# Fitting a minibinder to an M15B peptidase domain

The site on this Peptidase M15B domain-containing protein from Cellulomonas mixes two kinds of chemistry. Aromatic and aliphatic side chains, which favor burial, lie close to carboxylates, which are costly to strip of water without a polar partner. A binder has to accommodate both.

Target sequence: MPTADGDGSNGHMPASAMCQVPWGTDQLGFAQYLRCDAADALTALNEAFRAQFGASLDMDLTYRSYDDQVAMKQAFGGLAAAPGTSSHGLGTALDVQEWPETYGFGTARYDWLVANGPTYGWYAPARVRQGQPYEEYWHFEYGPGRTS

Starting binder, 93 residues: SLADELEKMSFSELVEVLKANEGKGNLTADDFSVLGRRFLENVDTEPVELLAEFAKLFMKQASKKFGIKYPTNFESDERAVIYLKAFLMKVSR

Folding the sequences together gives this model.
């Protein structure tokens, strides 16, 4: 959850900079937050996605608070990333559902998101592309003016 | 320690450890950390049925031990495996 007194560092995003994604919840039914410009851009992308596929993006993870990062570190120790270093800690990252038959590499949805997301400032980072050590077909990041 | 023994086991033996501890709550955070890493190391090379059995047992026991929420049902063995893989990757990133 964003907090009123967050300072904008990783996992400490202030509630005033964060907007709820209106069409979805994560796989566990929790509300999803993004930095408001990222949320607005995703909303526009989702309208185009709905026009193409007849349904909204199937959302999973967006924002991971510092407290959530600490809890994961406590539960999983050396397996967990250091708190304050999550790629989801700034409200500019999105995981769609991890359904290989729907969003996996080479699916119509994945190919469309890679091709069309950049118009809205949403990119699949090079590090998560197919064949990379960190390949994650579900992971996209917001950054206006990015090339990948 | 059990964590030290988990480092040496075959993947099928790791599944047997999870089965033997079902309902007992004896696995520690160190044990879950090793089990998670061993899952990720083996996720591309083990049979999907064995991976799914691991994933379901792991998630249920980690949830009970640490209060971590997870889906209680999966549409397929493949979905259970992918969920745990993604969960553990997200923990590390």
């Amino acid at each position: 959850m964003p907090t009123a007194d967050g300072d904008g560092s990783n996992g400490h995003m202030p509630a005033s900079a964060m907007c709820q994604v209106p069409w979805g919840t994560d796989q566990l039914g929790f509300a999803q937050y993004l930095r408001c410009d990222a949320a607005d851009a995703l909303t526009a992308l989702n309208e185009a996605f709905r026009a193409q596929f007849g349904a909204s993006l199937d959302m999973d993870l967006t924002y991971r608070s510092y407290d959530d990062q600490v809890a994961m570190k406590q539960a999983f120790g050396g397996l967990a990333a250091a708190p304050g270093t999550s790629s989801h800690g700034l409200g500019t990252a999105l995981d769609v559902q991890e359904w290989p038959e729907t969003y996996g590499f080479g699916t119509a949805r994945y190919d469309w998101l890679v091709a069309n997301g950049p118009t809205y400032g949403w990119y699949a980072p090079a590090r998560v592309r197919q064949g990379q050590p960190y390949e994650e077909y579900w992971h996209f990041e917001y950054g206006p003016g990015r090339t990948s | 320690s059990l964590a030290d023994e988990l480092e040496k086991m075959s993947f099928s033996e790791l599944v047997e450890v999870l089965k033997a501890n079902e309902g007992k709550g004896n696995l520690t955070a160190d044990d879950f950390s090793v089990l998670g890493r061993r899952f990720l190391e083996n996720v591309d090379t083990e049979p999907v049925e064995l991976l799914a059995e691991f994933a379901k047992l792991f998630m249920k026991q980690a949830s009970k031990k640490f209060g971590i929420k997870y889906p209680t049902n999966f549409e397929s063995d493949e979905r259970a495996v992918i969920y745990l893989k993604a969960f553990l990757m997200k923990v590390s990133r």

All structures and outcomes here were computed from models of the interface, and none was measured. Each candidate was built on and compared with the template, the best design up to that point.

## R79→K

Binder R79, in helix 5, lay against the target's W99 and formed a salt bridge with its E101. With lysine there, computed binding went down. K79 only grazed W99 and lost the bridge, suggesting that a positive charge needs arginine's reach and flat guanidinium group to engage both.

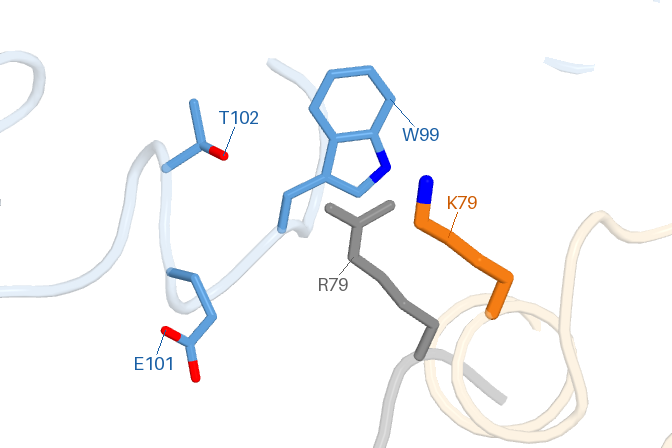
R79→K beside target W99, E101 and T102, with the old side chain gray, the new one orange and target residues blue. Here and below, any dashes link polar atoms that lie close in one sampled model; the text follows the consensus of the predictions, so the two can differ.

## Y70→F

Y70, in a binder loop, made only glancing contact with target L28. Removing its hydroxyl gave a large predicted gain, and F70 entered the template. The new ring touched L28 just as lightly, so the contacts do not explain the gain.

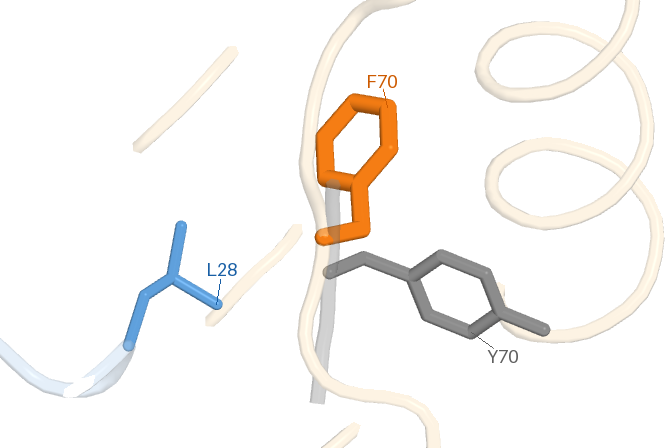
Y70→F near target L28.

## G36→D + I82→V + L88→I

Binder G36 in helix 3 and L88 in helix 5 both skimmed target L79, while I82 rested on the target's E98 and P100. This candidate was predicted to bind far worse and could not be placed reliably. A carboxylate near a leucine may have been costly, but no change was tested alone.

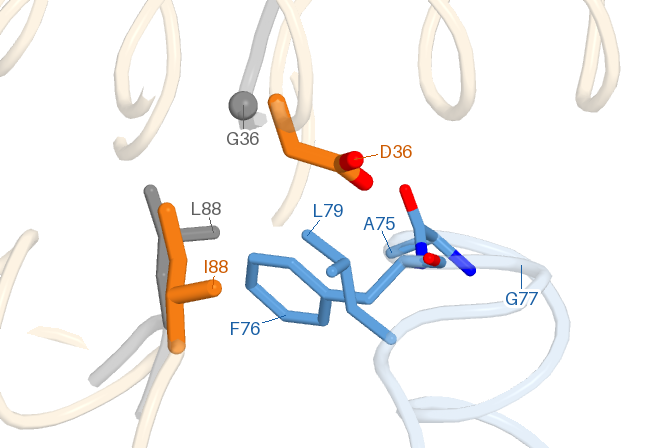
G36→D and L88→I with target A75, F76, G77 and L79.

## F87→H

F87, in binder helix 5, sat against M72 and F76 on a target helix. Histidine brought a predicted loss. It kept M72 but let go of F76, although binder S33 gained a hydrogen bond to the target's L79 backbone. A smaller, polar ring probably covers this greasy patch less well.

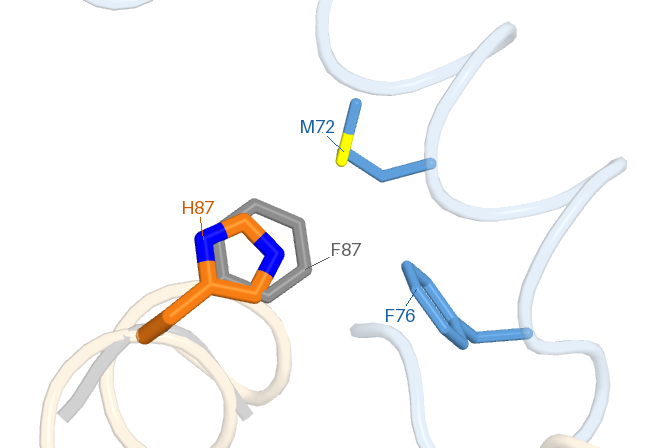
F87→H beside target M72 and F76.

## I68→L + I82→K + V91→F

The binder's loop residue I68 touched target M72 and F76, and I82 touched E98 and P100. Binder V91 nestled among target M72, F76 and A80, with a backbone hydrogen bond to A81. Computed binding fell sharply, and no trustworthy pose emerged. Phenylalanine may have overfilled valine's space, though either other change could be responsible.

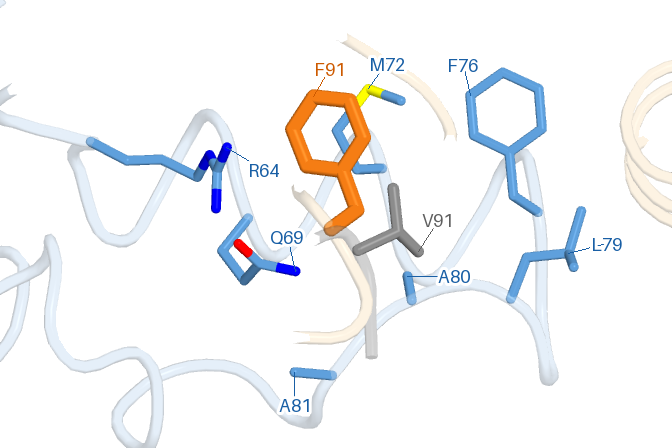
V91→F among target R64, Q69, M72, F76, L79, A80 and A81.

## I68→M

Here binder I68, the loop's contact with target M72 and F76, changed alone. The candidate was predicted to bind worse. Methionine reached the same residues, so the contacts offer no explanation, but its flexible chain may be costlier to hold still than branched isoleucine.

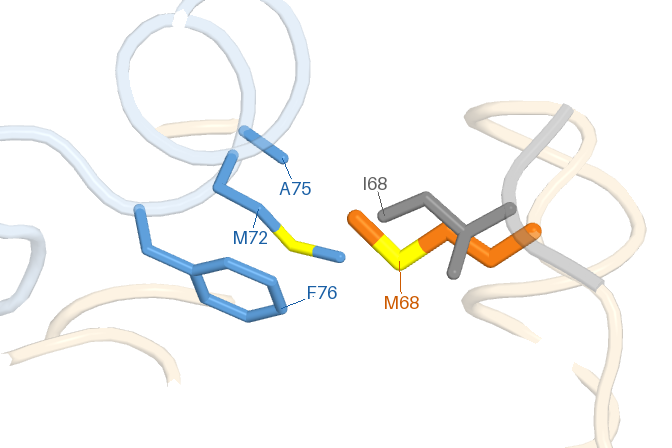
I68→M with target M72, A75 and F76.

## Y83→R

Y83, in binder helix 5, leaned on target Q27. Arginine produced a large predicted loss, even though it formed salt bridges with the target's D60 and E98. Binder A29 and K69 picked up contacts, but F32 left target F76 and P71 left target L28. Reaching the acids may have shifted the binder at the expense of its packing.

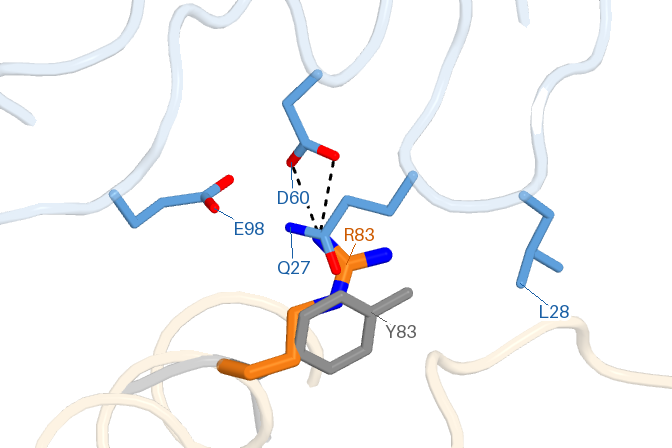
Y83→R with target Q27, L28, D60 and E98.

## S33→G

Binder S33, in helix 3, touched target F76 and hydrogen-bonded to its backbone. With glycine, computed binding dropped steeply. G33 merely brushed target F76 and L79, and binder K69, Y83 and A86 lost contacts elsewhere. Serine's hydroxyl probably helps to position the binder, and glycine may also have loosened the helix.

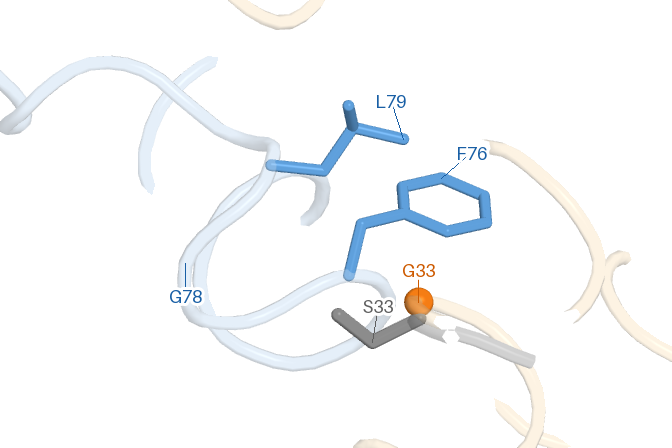
S33→G near target F76, G78 and L79.

## R93→H

The binder's C-terminal R93 lay against target Y134 and E136, formed a salt bridge with E136, and made backbone hydrogen bonds with S86 and S87. Computed binding went up with histidine, which was carried forward.

H93 kept only the S87 bond and the Y134 contact. Elsewhere, binder S33 bonded to the target's L79 backbone, M89 reached target Y134 and K90 reached target L61. A more compact terminus may have let its neighbors settle closer, outweighing the lost bridge.

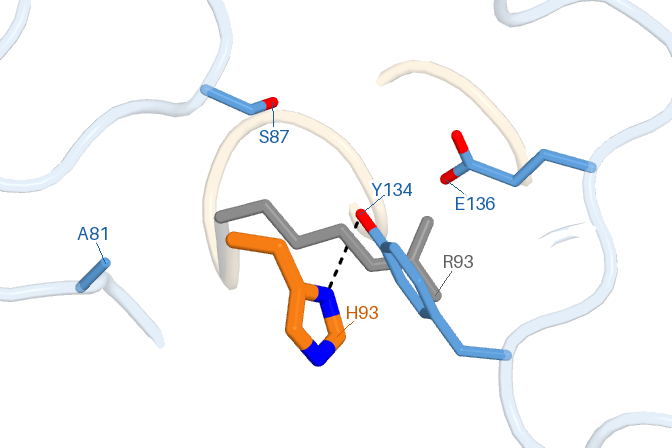
R93→H with target A81, S87, Y134 and E136.

## R79→K, with H93 in place

In the updated template, binder R79 still spanned target W99 and E101. Lysine was again predicted to bind worse. It hardly touched W99 and made no bridge, while binder H93 gained a hydrogen bond to target E136 and P71 lost target Q27. The repeat supports a role for arginine's shape.

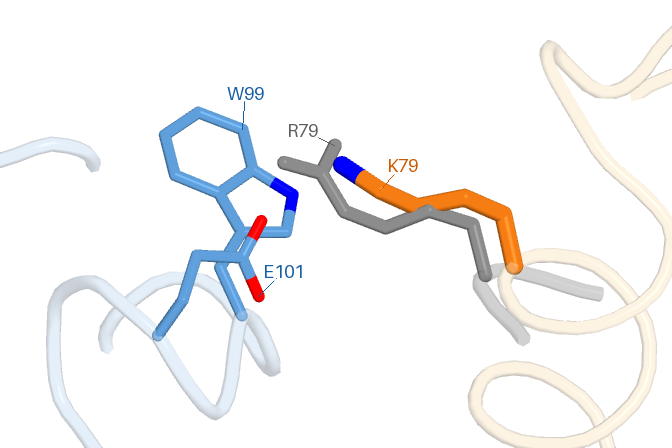
R79→K beside target W99 and E101.

## G23→D + L27→F + R79→E

The binder's loop residues G23 and L27 had no lasting contact with the target, whereas R79 held target W99 and E101. The result was a large predicted loss. None of the new residues engaged the target steadily, and binder P71 and Y83 lost contacts, although K90 gained target W138. Repulsion between E79 and target E101 was a plausible contributor.

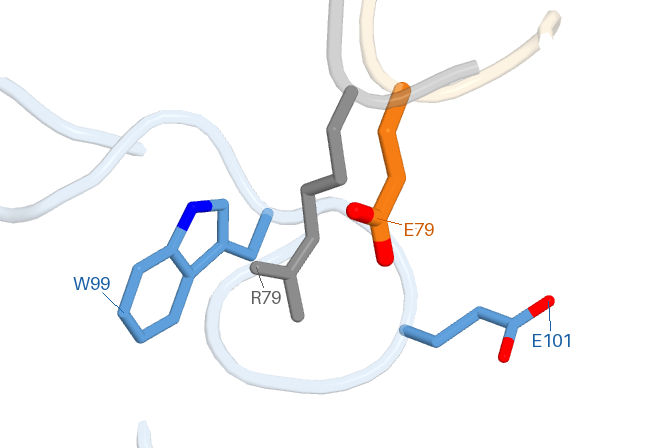
R79→E with target W99 and E101.

## R79→E

This candidate isolated the charge reversal at binder R79, the partner of target W99 and E101. Computed binding plunged, and the pose was uncertain. Glutamate was thus enough for a large loss without the loop changes, probably because it replaced a salt bridge with like charges.

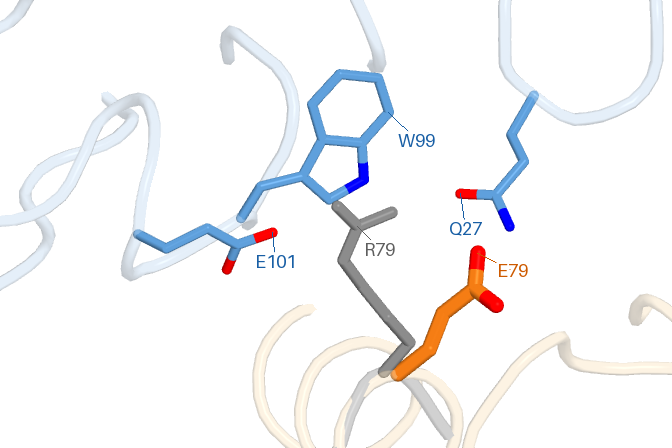
R79→E laid onto the earlier design's pose, with target Q27, W99 and E101.

## F74→H

F74, in a binder loop, only grazed target Q27. Histidine was predicted to bind worse and had no steady target contact. Binder I82 gained a contact with target P100, but K69 lost target F30 and M89 lost target Y134. Such scattered effects suggest that F74 supports the binder's own shape.

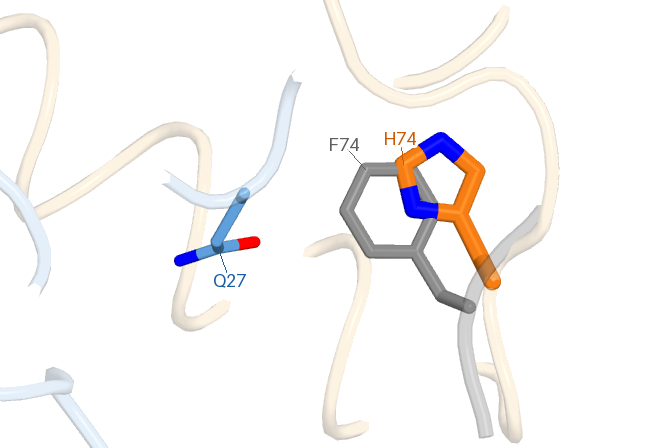
F74→H near target Q27.

## F74→Y

Tyrosine added a hydroxyl to the same binder ring that skimmed target Q27. The predicted loss was large. Y74 made no lasting contact, and although binder V91 gained target L79, S33 and S92 lost their hold on it and P71 left target Q27. Both substitutions added polarity, which this position may tolerate poorly.

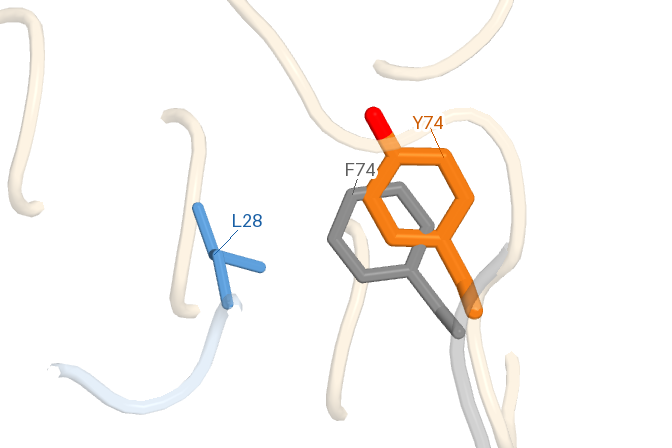
F74→Y near target L28, with the old binder laid onto the new pose.

## S92→Y

S92, at the end of binder helix 5, rested against target L79. With tyrosine, the design was predicted to bind much worse. Y92 only brushed target L79 and A81, binder S33 lost its bond to L79, and V91 lost target M72. The bulky ring may have pried the helix end away.

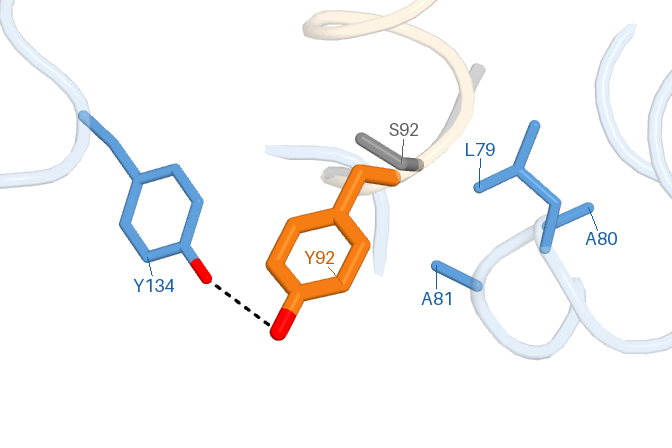
S92→Y with target L79, A80, A81 and Y134.

## K69→R + P71→L + V91→I

In the binder loop, K69 lay on target F30 and P71 on target Q27 and L28. Binder V91 sat among target M72, F76 and A80, bonded to the A81 backbone. Together the changes gave a predicted gain and became the template.

R69 kept F30, and L71 kept only L28. I91 retained valine's contacts and added a backbone hydrogen bond to target Q69. Binder A62, I68 and I82 gained packing, while S33, K90 and S92 lost some. Isoleucine's extra carbon may fill the hollow better, but the credit cannot be divided.

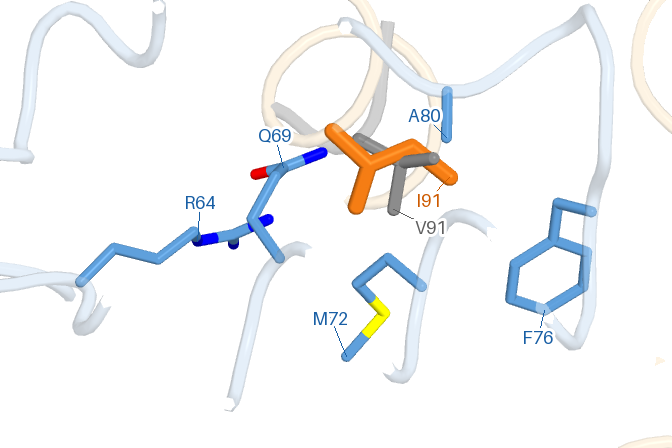
V91→I among target R64, Q69, M72, F76 and A80.

## L40→F + K90→F + I91→T

Binder L40, in helix 3, skimmed target L79. K90 formed salt bridges with the target's D60, D95 and E98 and touched its W138, while I91 occupied the hollow by target M72, F76 and A80. Computed binding fell heavily, with no dependable pose. Leaving the acids unpaired and putting a hydroxyl among nonpolar groups could both hurt, but the changes were not separated.

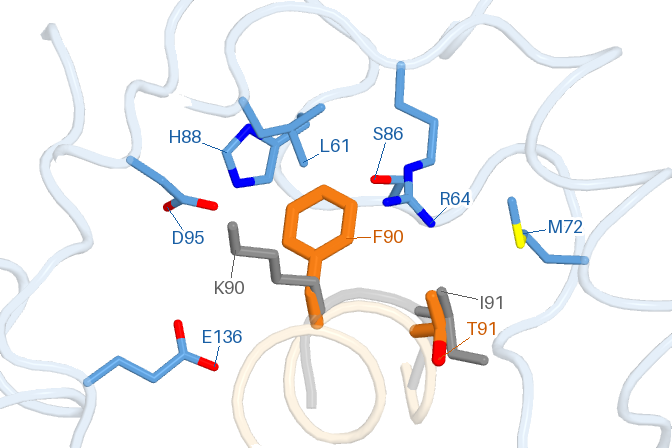
I91→T and K90→F laid onto the earlier design's pose, with target L61, R64, M72, S86, H88, D95 and E136.

## What this target wants

The best design carried K69→R + Y70→F + P71→L + V91→I + R93→H. It was predicted to bind far better than the start, with a confidently modelled interface.

Final binder: SLADELEKMSFSELVEVLKANEGKGNLTADDFSVLGRRFLENVDTEPVELLAEFAKLFMKQASKKFGIRFLTNFESDERAVIYLKAFLMKISH

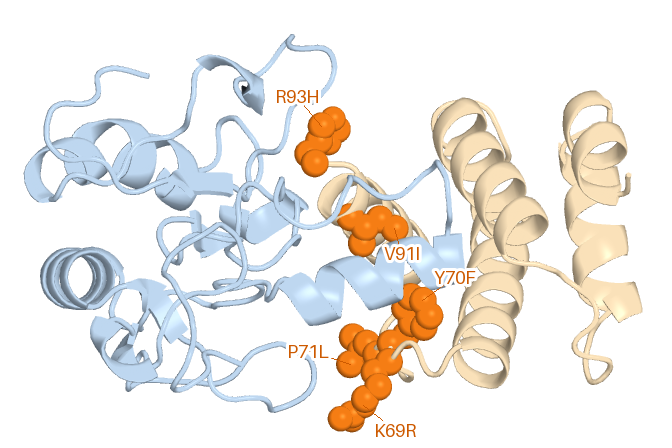
The final complex, with the target pale blue, the binder pale orange and side chains that differ from the start as orange spheres.

The predictions favor nonpolar cover over the target's M72, A75 and F76, supplied by binder F32, F58, A62, F66, I68, F87 and I91. Isoleucine was preferred to methionine at 68, and phenylalanine to histidine at 87. Beside this patch, serine at 33 bonds to the target backbone.

Facing the target's acids, the models favor arginine at binder 79 for W99 and E101. They also keep lysine at 90 for D60, D95 and E98, though it was never changed alone. Binder I82, A86 and M89 line that face, while R69, L71 and Y83 meet the target's F30, L28 and Q27.

Phenylalanine is favored at binder 70 and 74 despite little direct contact, as are compact serine at 92 and histidine at 93. The predictions argue against an acid at 79, glycine at 33, polar rings at 74 and bulk at 92. They also caution against chasing salt bridges: arginine at 83 added them and lowered computed binding, while histidine at 93 gave one up and raised it.